The target, a TraR/DksA family transcriptional regulator from Streptomyces: MTAASSRTTTFDQQIPDCLSVVGPGWHPLLMRLHDQLLALASDYRIEQLTPRLGGLRIYVADRFDDDGEFDGTWADTAGRLAEAVELEAEKTCETCGSPGRARFHGDQHRTWIKTLCDECKAAGPQSPPGVDAP

The starting design, an 81-residue minibinder: MRKITEEELERLKRELHSIMLELIEAFIRGENKEEILKRRGKKFRKLKRKLMGASREAYERFREAEELFYYVQFFIRRARR

The predicted pose of the binder on its target:
């Protein structure tokens, strides 16, 4: 799967509804973020959850008051929680959850960067979340 | 609550771009990666809070620059030597 820019760039959902866009190794760290965000706002939304270049871009939707004005306190708090998960994902195998690092992944026609442990890298390409090319 | 004018929004976007350039320049000069990322991240968060009171439309244009800043920081974290 190589349409990375089109994989999932914008949501109006919560994290449990988005887990299929990433490998199972990142699910626990995302569920922890979900619990933290839910405790802050039961109606929080994720605007972006995108695996790209071996990292995970997470954007928690900003909130606005009744006058349409930006809630900076929410953005700071939710943004810091998401940032911690982004940093953790950069060191976590996307497939199995063990410590990992950025690796080139793919075949001769298609190469992308994923964060993988040595074992998952050695096992070779797996179907990424989403659809493989035929 | 006073709305941010188009000129003020453009000024905030230029300030973000300046923060990004300062980060890149400090990295090229060989400054400590952890310190320069922390300092510029702090500057960014303070800058973003100045959007309090911005209309949704003005904020959305700022968001494009914010996404670029994320990737600048991402690449610096991954850079070797």
């Amino acid at each position: 799967m190589t349409a990375a820019s089109s994989r999932t760039t914008t949501f109006d959902q919560q994290i449990p509804d988005c887990l299929s866009v990433v490998g199972p190794g990142w699910h626990p760290l995302l569920m922890r973020l979900h619990d933290q965000l839910l405790a802050l706002a039961s109606d929080y939304r994720i605007e972006q959850l995108t695996p790209r270049l071996g990292g995970l871009r997470i954007y928690v939707a900003d909130r606005f008051d009744d006058d349409g004005e930006f809630d900076g306190t929410w953005a700071d708090t939710a943004g810091r929680l998401a940032e911690a998960v982004e940093l953790e994902a950069e060191k976590t195998c996307e497939t199995c959850g063990s410590p990992g690092r950025a690796r080139f992944h793919g075949d001769q026609h298609r190469t992308w960067i994923k964060t993988l442990c040595d074992e998952c890298k050695a096992a070779g390409p797996q179907s990424p979340p989403g659809v493989d090319a035929p | 609550m006073r709305k941010i004018t188009e000129e003020e929004l453009e000024r905030l976007k230029r300030e973000l771009h300046s923060i990004m350039l300062e980060l890149i320049e400090a990295f090229i000069r060989g400054e400590n990666k952890e310190e320069i990322l922390k300092r510029r991240g702090k500057k960014f968060r303070k800058l973003k809070r100045k959007l309090m009171g911005a209309s949704r439309e003005a904020y959305e244009r700022f968001r494009e620059a914010e996404e670029l800043f994320y990737y600048v920081q991402f690449f610096i974290r991954r850079a070797r030597r």

The site combined target strands carrying Arg52, Leu53, Arg57 and Tyr59, a loop with Asp62, Phe64 and Phe70, and a helical stretch from Gly72 to Glu90. The binder met it mainly with its second and third helices. All structures and binding effects here were computed, not measured.

The first candidate carried I4L and R40A, which made the binder a better predicted partner for the target. Neither position, in an early loop and the second helix respectively, touched the target steadily before or after, so contacts don't explain the gain. Both replacements entered the working design.

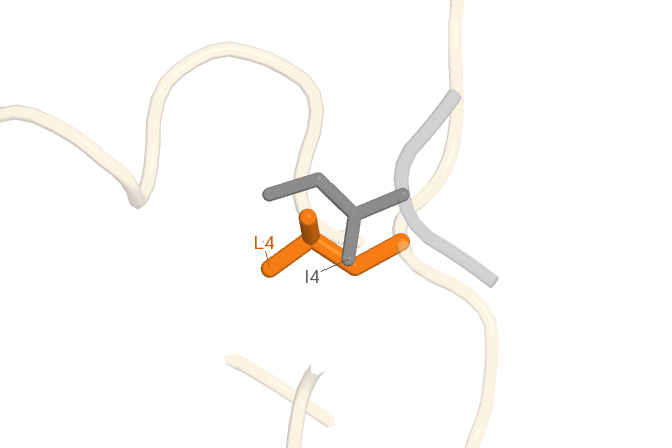
I4L, with no target residue near enough to draw; close-ups show old side chains in gray, new ones in orange and target residues in blue. Each close-up shows one of several predicted models, with close polar atoms joined by dashes; the text counts only contacts that most of the models share.

The R49Q, E60Y and F74W variant was expected to bind far less tightly than the working design. Arg49 had formed a salt bridge with target Asp76, Glu60 had grazed target Arg7, and Phe74 had rested on target Leu53, Gly55 and Glu90. The variant could not be placed reliably, leaving its new contacts unknown. Lost charge or an oversized ring may have hurt.

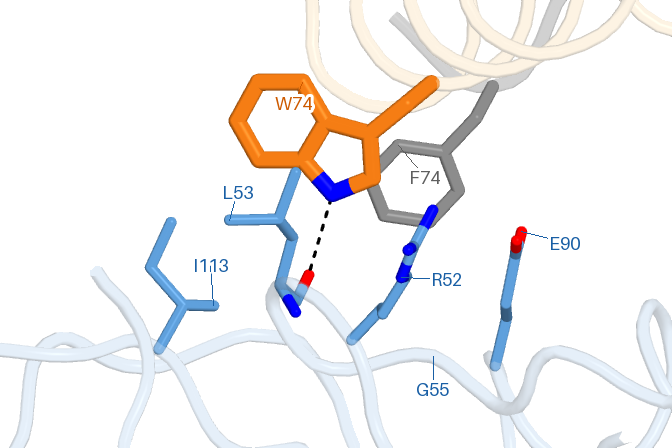
F74W near target Arg52, Leu53, Gly55 and Glu90.

Put simply, Y59Q, Y70W and R77Y made the modelled binder stick far less tightly. No dependable pose emerged. Along the third helix, binder Tyr59 had hydrogen-bonded to target Asp62 and leaned on Phe64, Tyr70 had lain against target Arg57 and Glu86, and Arg77 had paired with target Glu90. Glutamine lacks a ring for packing and tyrosine lacks arginine's charge, so several losses could have added up.

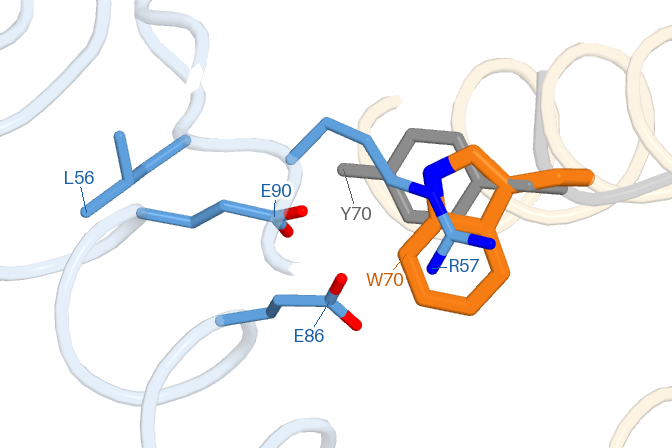
Y70W, overlaid on the earlier pose, near target Arg57 and Glu86.

Bearing E67Y, F74I and R77Y, the binder was predicted to bind much less strongly. Its position on the target became uncertain. The replacements removed the charges pairing Glu67 with target Arg57 and Arg77 with target Glu90, and traded the flat ring at 74 for a shorter, branched side chain. Any of these might have mattered.

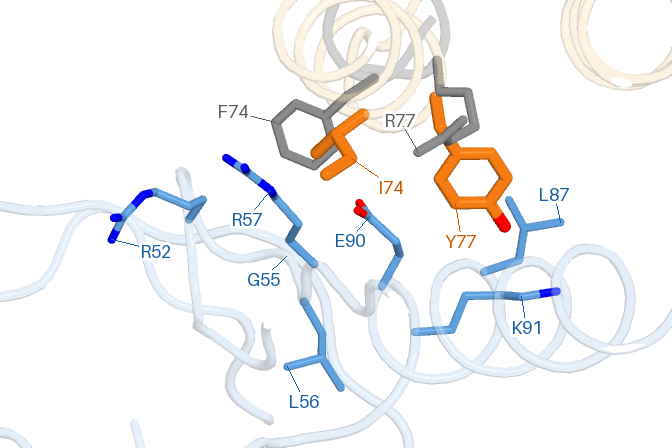
F74I and R77Y near target Arg52, Gly55, Leu87 and Glu90.

Applied to the working design, R2H, R49P and R63Y strongly disfavored predicted binding. Arg2 had no steady partner, but Arg49 and Arg63 had formed salt bridges with target Asp76 and Glu47. Besides removing a charge, proline could have distorted the second helix, since it lacks a backbone NH. Without a trustworthy pose, that remained an inference.

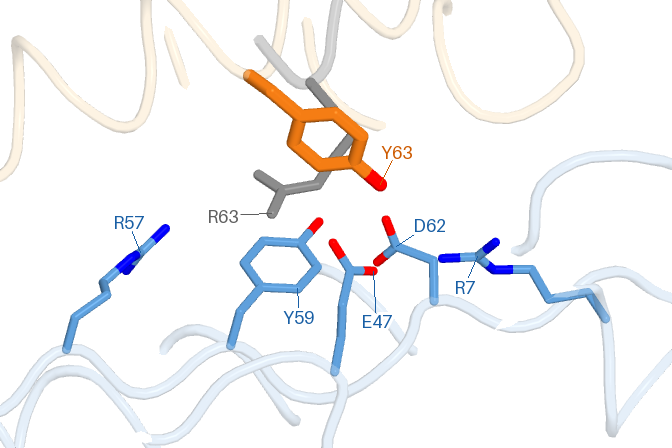
R63Y, overlaid on the earlier pose, near target Glu47, Arg57 and Tyr59.

Next came L47T with Y70L, a pair that sharply worsened computed binding. Leu47, in the second helix, had made no lasting contact, while Tyr70 had covered target Arg57 and Glu86. Leucine offers less surface there and no hydroxyl, but the model found no convincing arrangement, and the old contacts alone don't account for so large a drop.

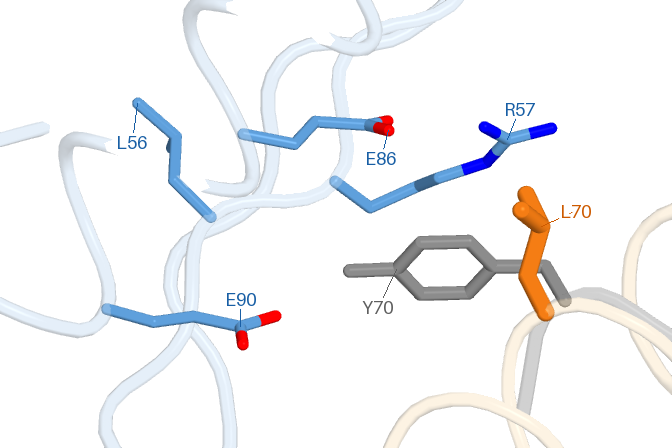
Y70L, overlaid on the earlier pose, near target Arg57 and Glu86.

M1Y and R77Y together made the predicted binding far worse. Met1 had touched target Asp67 and Glu69, and Arg77 had lain along target Leu87 while pairing with Glu90. The new contacts were unresolved. Arg77 was the likelier loss, because its long stem and positive tip suited that greasy and acidic patch, though it was not changed alone.

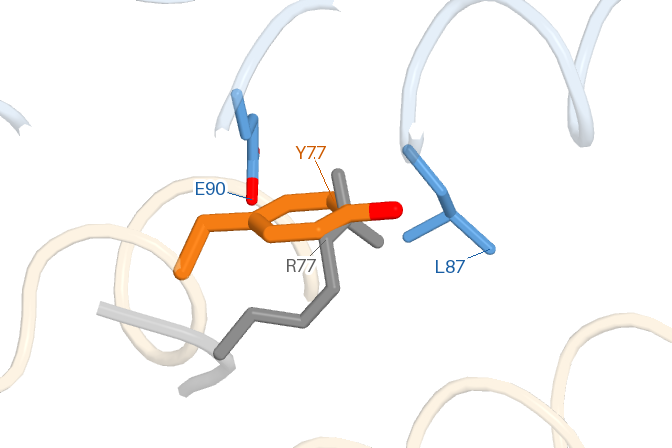
R77Y near target Leu87 and Glu90.

The R63L and F75L variant was expected to hold the target much less tightly, and it had no well-defined pose. Arg63 had paired with target Glu47 and rested on target Tyr59, despite the like charge of Arg57 nearby. Phe75 had touched target Leu53. Leucine kept position 75 hydrophobic but could not supply a salt bridge at 63, perhaps the costlier change.

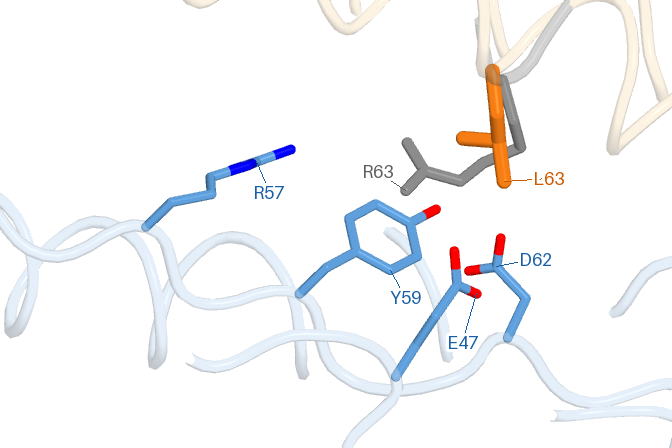
R63L, overlaid on the earlier pose, near target Glu47, Arg57 and Tyr59.

With K48I, R49N and E60D, the modelled binder stuck far less tightly. Lys48 had hydrogen-bonded to target Tyr59, paired with Asp62 and lain against Phe70, while Arg49 had engaged target Asp76. Glu60 was peripheral. No reliable complex was obtained, plausibly because the second helix lost positive charges facing these aspartates.

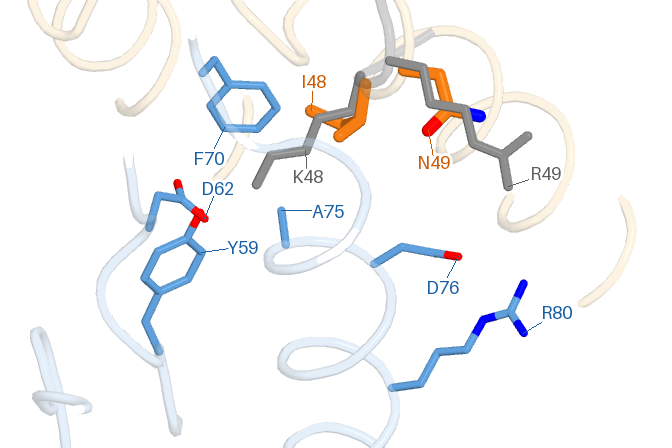
K48I and R49N, overlaid on the earlier pose, near target Tyr59, Asp62, Phe70 and Asp76.

Carrying R56F, F75I and R77Y, the binder bound much less strongly in the prediction. Arg56 and Phe75 had sat against target Phe64 and Leu53, respectively, and Arg77 had again given up the charge facing target Glu90. The pose was too uncertain to show whether the new hydrophobic side chains fitted. The recurrence of R77Y was suggestive, without isolating it.

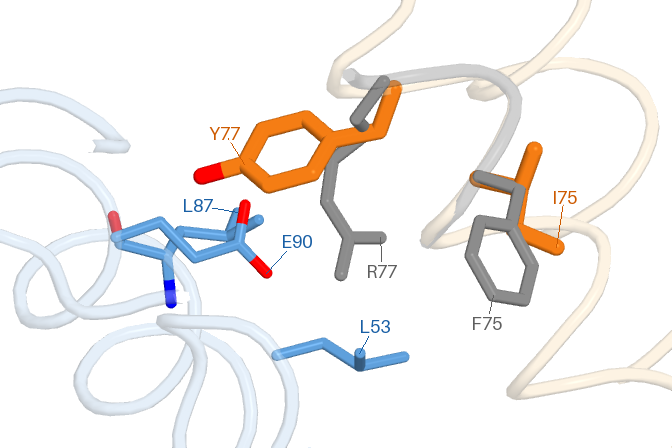
R77Y and F75I, overlaid on the earlier pose, near target Leu53, Leu87 and Glu90.

Applied together, G41S, Y70L and Y71E favored predicted binding. Ser41 gained a hydrogen bond to target Glu83, where glycine had made no steady contact. Leu70 settled on target Tyr59 instead of Arg57 and Glu86. Tyr71 had merely rested on target Arg52, whereas Glu71 formed salt bridges with Arg52 and Arg57, a natural match for that basic patch.

Elsewhere, binder Arg63 and Glu66 gained hydrogen bonds to target Tyr59, although Glu66 came near the like-charged target Asp62 and Phe74 left target Glu90. All three replacements were kept. Y70L had fared badly alongside L47T, so its effect apparently depended on its company.

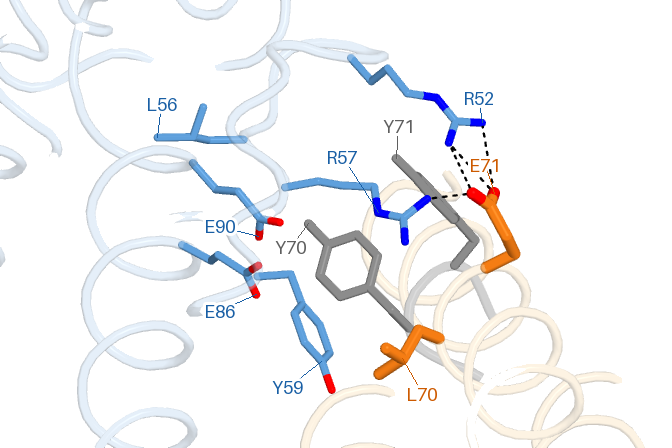
Y70L and Y71E near target Arg52, Arg57, Tyr59 and Glu86.

Then came K42E, L47T and M52S, which improved computed binding. Lys42 had lacked a steady partner, but the reversed charge let Glu42 pair with target Arg80. In the loop after the second helix, Met52 had rested on target Gly72, and Ser52 now hydrogen-bonded to that glycine's backbone. Thr47 stayed off the interface, and Arg77 lost its contact with target Leu87. The new polar contacts probably outweighed that loss, and all three replacements joined the working design.

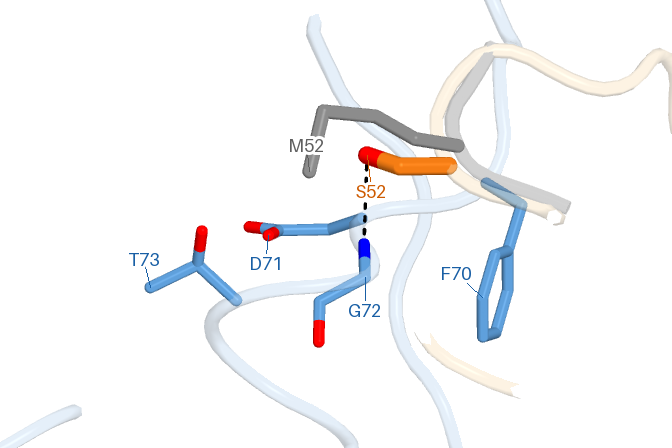
M52S near target Phe70, Asp71, Gly72 and Thr73.

E42K, S52L and E71Y made the binder a far worse predicted partner. No credible pose remained. The changes took away the acids facing target Arg80 and Arg52, along with the hydroxyl facing the Gly72 backbone. Undoing these recent polar gains together was a plausible cause, though their shares could not be separated.

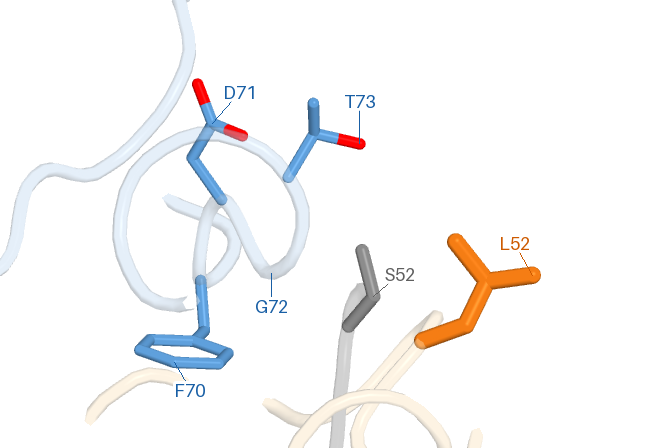
S52L, overlaid on the earlier pose, near target Phe70 and Gly72.

The R45Y, K48R and E71R variant was expected to bind less tightly. Tyr45 kept Arg45's hydrogen bond to the backbone of target Gly79, but its salt bridge with Glu83 became a hydrogen bond. Arg48 preserved lysine's links to target Tyr59 and Asp62 while trading Phe70 for Ala75. Arg71 lost the salt bridge to target Arg52 and only brushed Arg57. A positive charge facing that basic patch probably hurt, despite a new pairing of binder Arg2 with target Glu69.

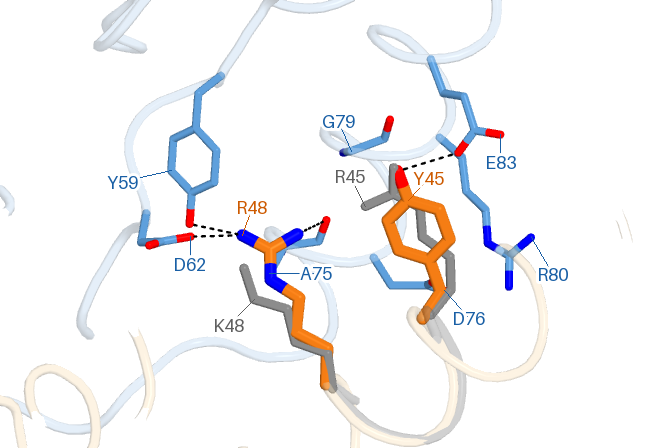
R45Y and K48R near target Tyr59, Asp62, Ala75, Gly79 and Glu83.

Put simply, S52R, A54S and F74Q loosened the predicted grip. Binder Arg52 lost serine's hydrogen bond to target Gly72, and binder positions 53 and 54 lost their backbone bonds with target Phe70. Phe74 had spread across target Arg52, Leu53, Gly55 and Arg57. Gln74 kept only the packing on Arg52, adding hydrogen bonds to Arg57 and the backbone of Arg52 and Leu56. These apparently did not make up for the detached loop and missing ring.

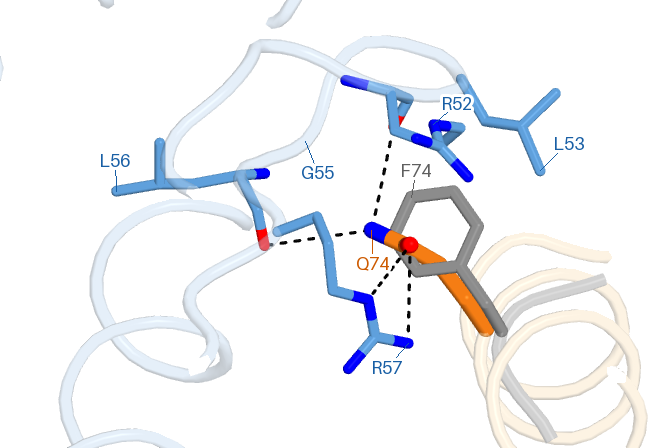
F74Q near target Arg52, Leu53, Gly55, Leu56 and Arg57.

Bearing E42K, S52T and R80A, the binder had about the same predicted strength, so the working design stayed. Thr52 preserved the hydroxyl bond to target Gly72, and binder Arg80 gave up only a glancing contact with target Phe104. Lys42 lost the salt bridge to target Arg80, suggesting that this pairing was dispensable, at least here.

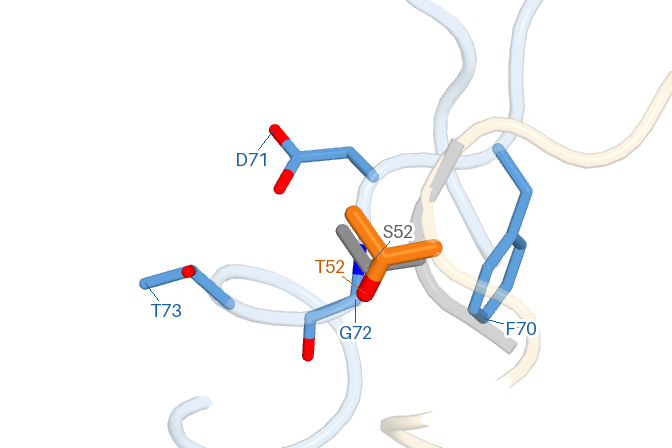
S52T near target Phe70 and Gly72.

Applied to the working design, K33R, K43R and F74R strongly disfavored computed binding. Positions 33 and 43 had no steady target contact either way. Arg74 abandoned the ring's packing, hydrogen-bonded to target Gln48 and put a positive charge beside target Arg57, making it the likeliest cause. Binder Gln73 gained a hydrogen bond to that arginine, but Glu42 and Glu71 lost their salt bridges and Arg45 its bond to target Gly79.

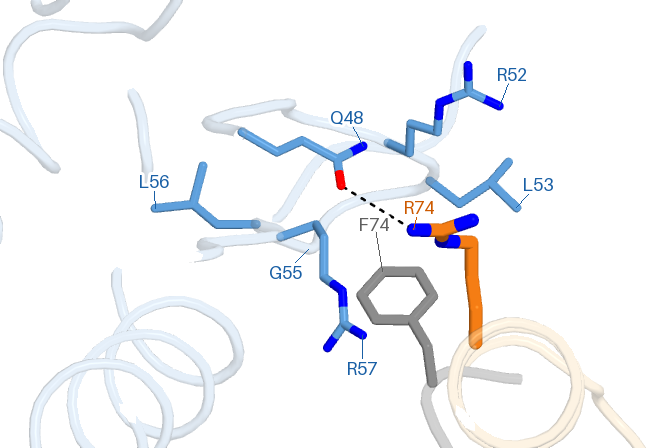
F74R near target Gln48, Arg52, Leu53 and Arg57.

The best design overall carried I4L, R40A, G41S, K42E, L47T, M52S, Y70L and Y71E. It was predicted to bind far better than the start, with a confidently modelled interface.

Its sequence: MRKLTEEELERLKRELHSIMLELIEAFIRGENKEEILKRASEKFRKTKRKLSGASREAYERFREAEELFLEVQFFIRRARR

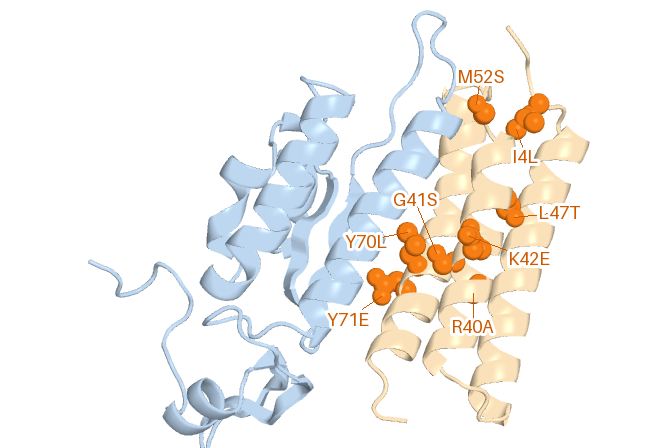
The final complex, with the target pale blue, the binder pale orange and side chains that differ from the start as orange spheres.

The predictions favored matching this target's charges patch by patch. Binder Arg45, Lys48, Arg49 and Arg63 faced target Glu83, Asp62, Asp76 and Glu47, respectively, while Arg77 and Arg78 met the acidic end around Glu90. The basic patch at target Arg52 suited an acid at binder 71. Ser41 added a hydrogen bond to target Glu83, and Glu42 seemed optional.

They also favored keeping Phe74 across the target strands, binder Tyr59 against target Phe64 and Phe70, and, alongside Ser41 and Glu71, Leu70 against target Tyr59. Serine or threonine suited binder 52, with the adjoining loop backbone bonded to target Phe70.

Designs fared worse when they put arginine at 71 or 74, otherwise replaced Phe74, or removed the positive charge at 45, 48, 49, 63 or 77. Since every candidate combined replacements, these preferences remained inferences about individual positions.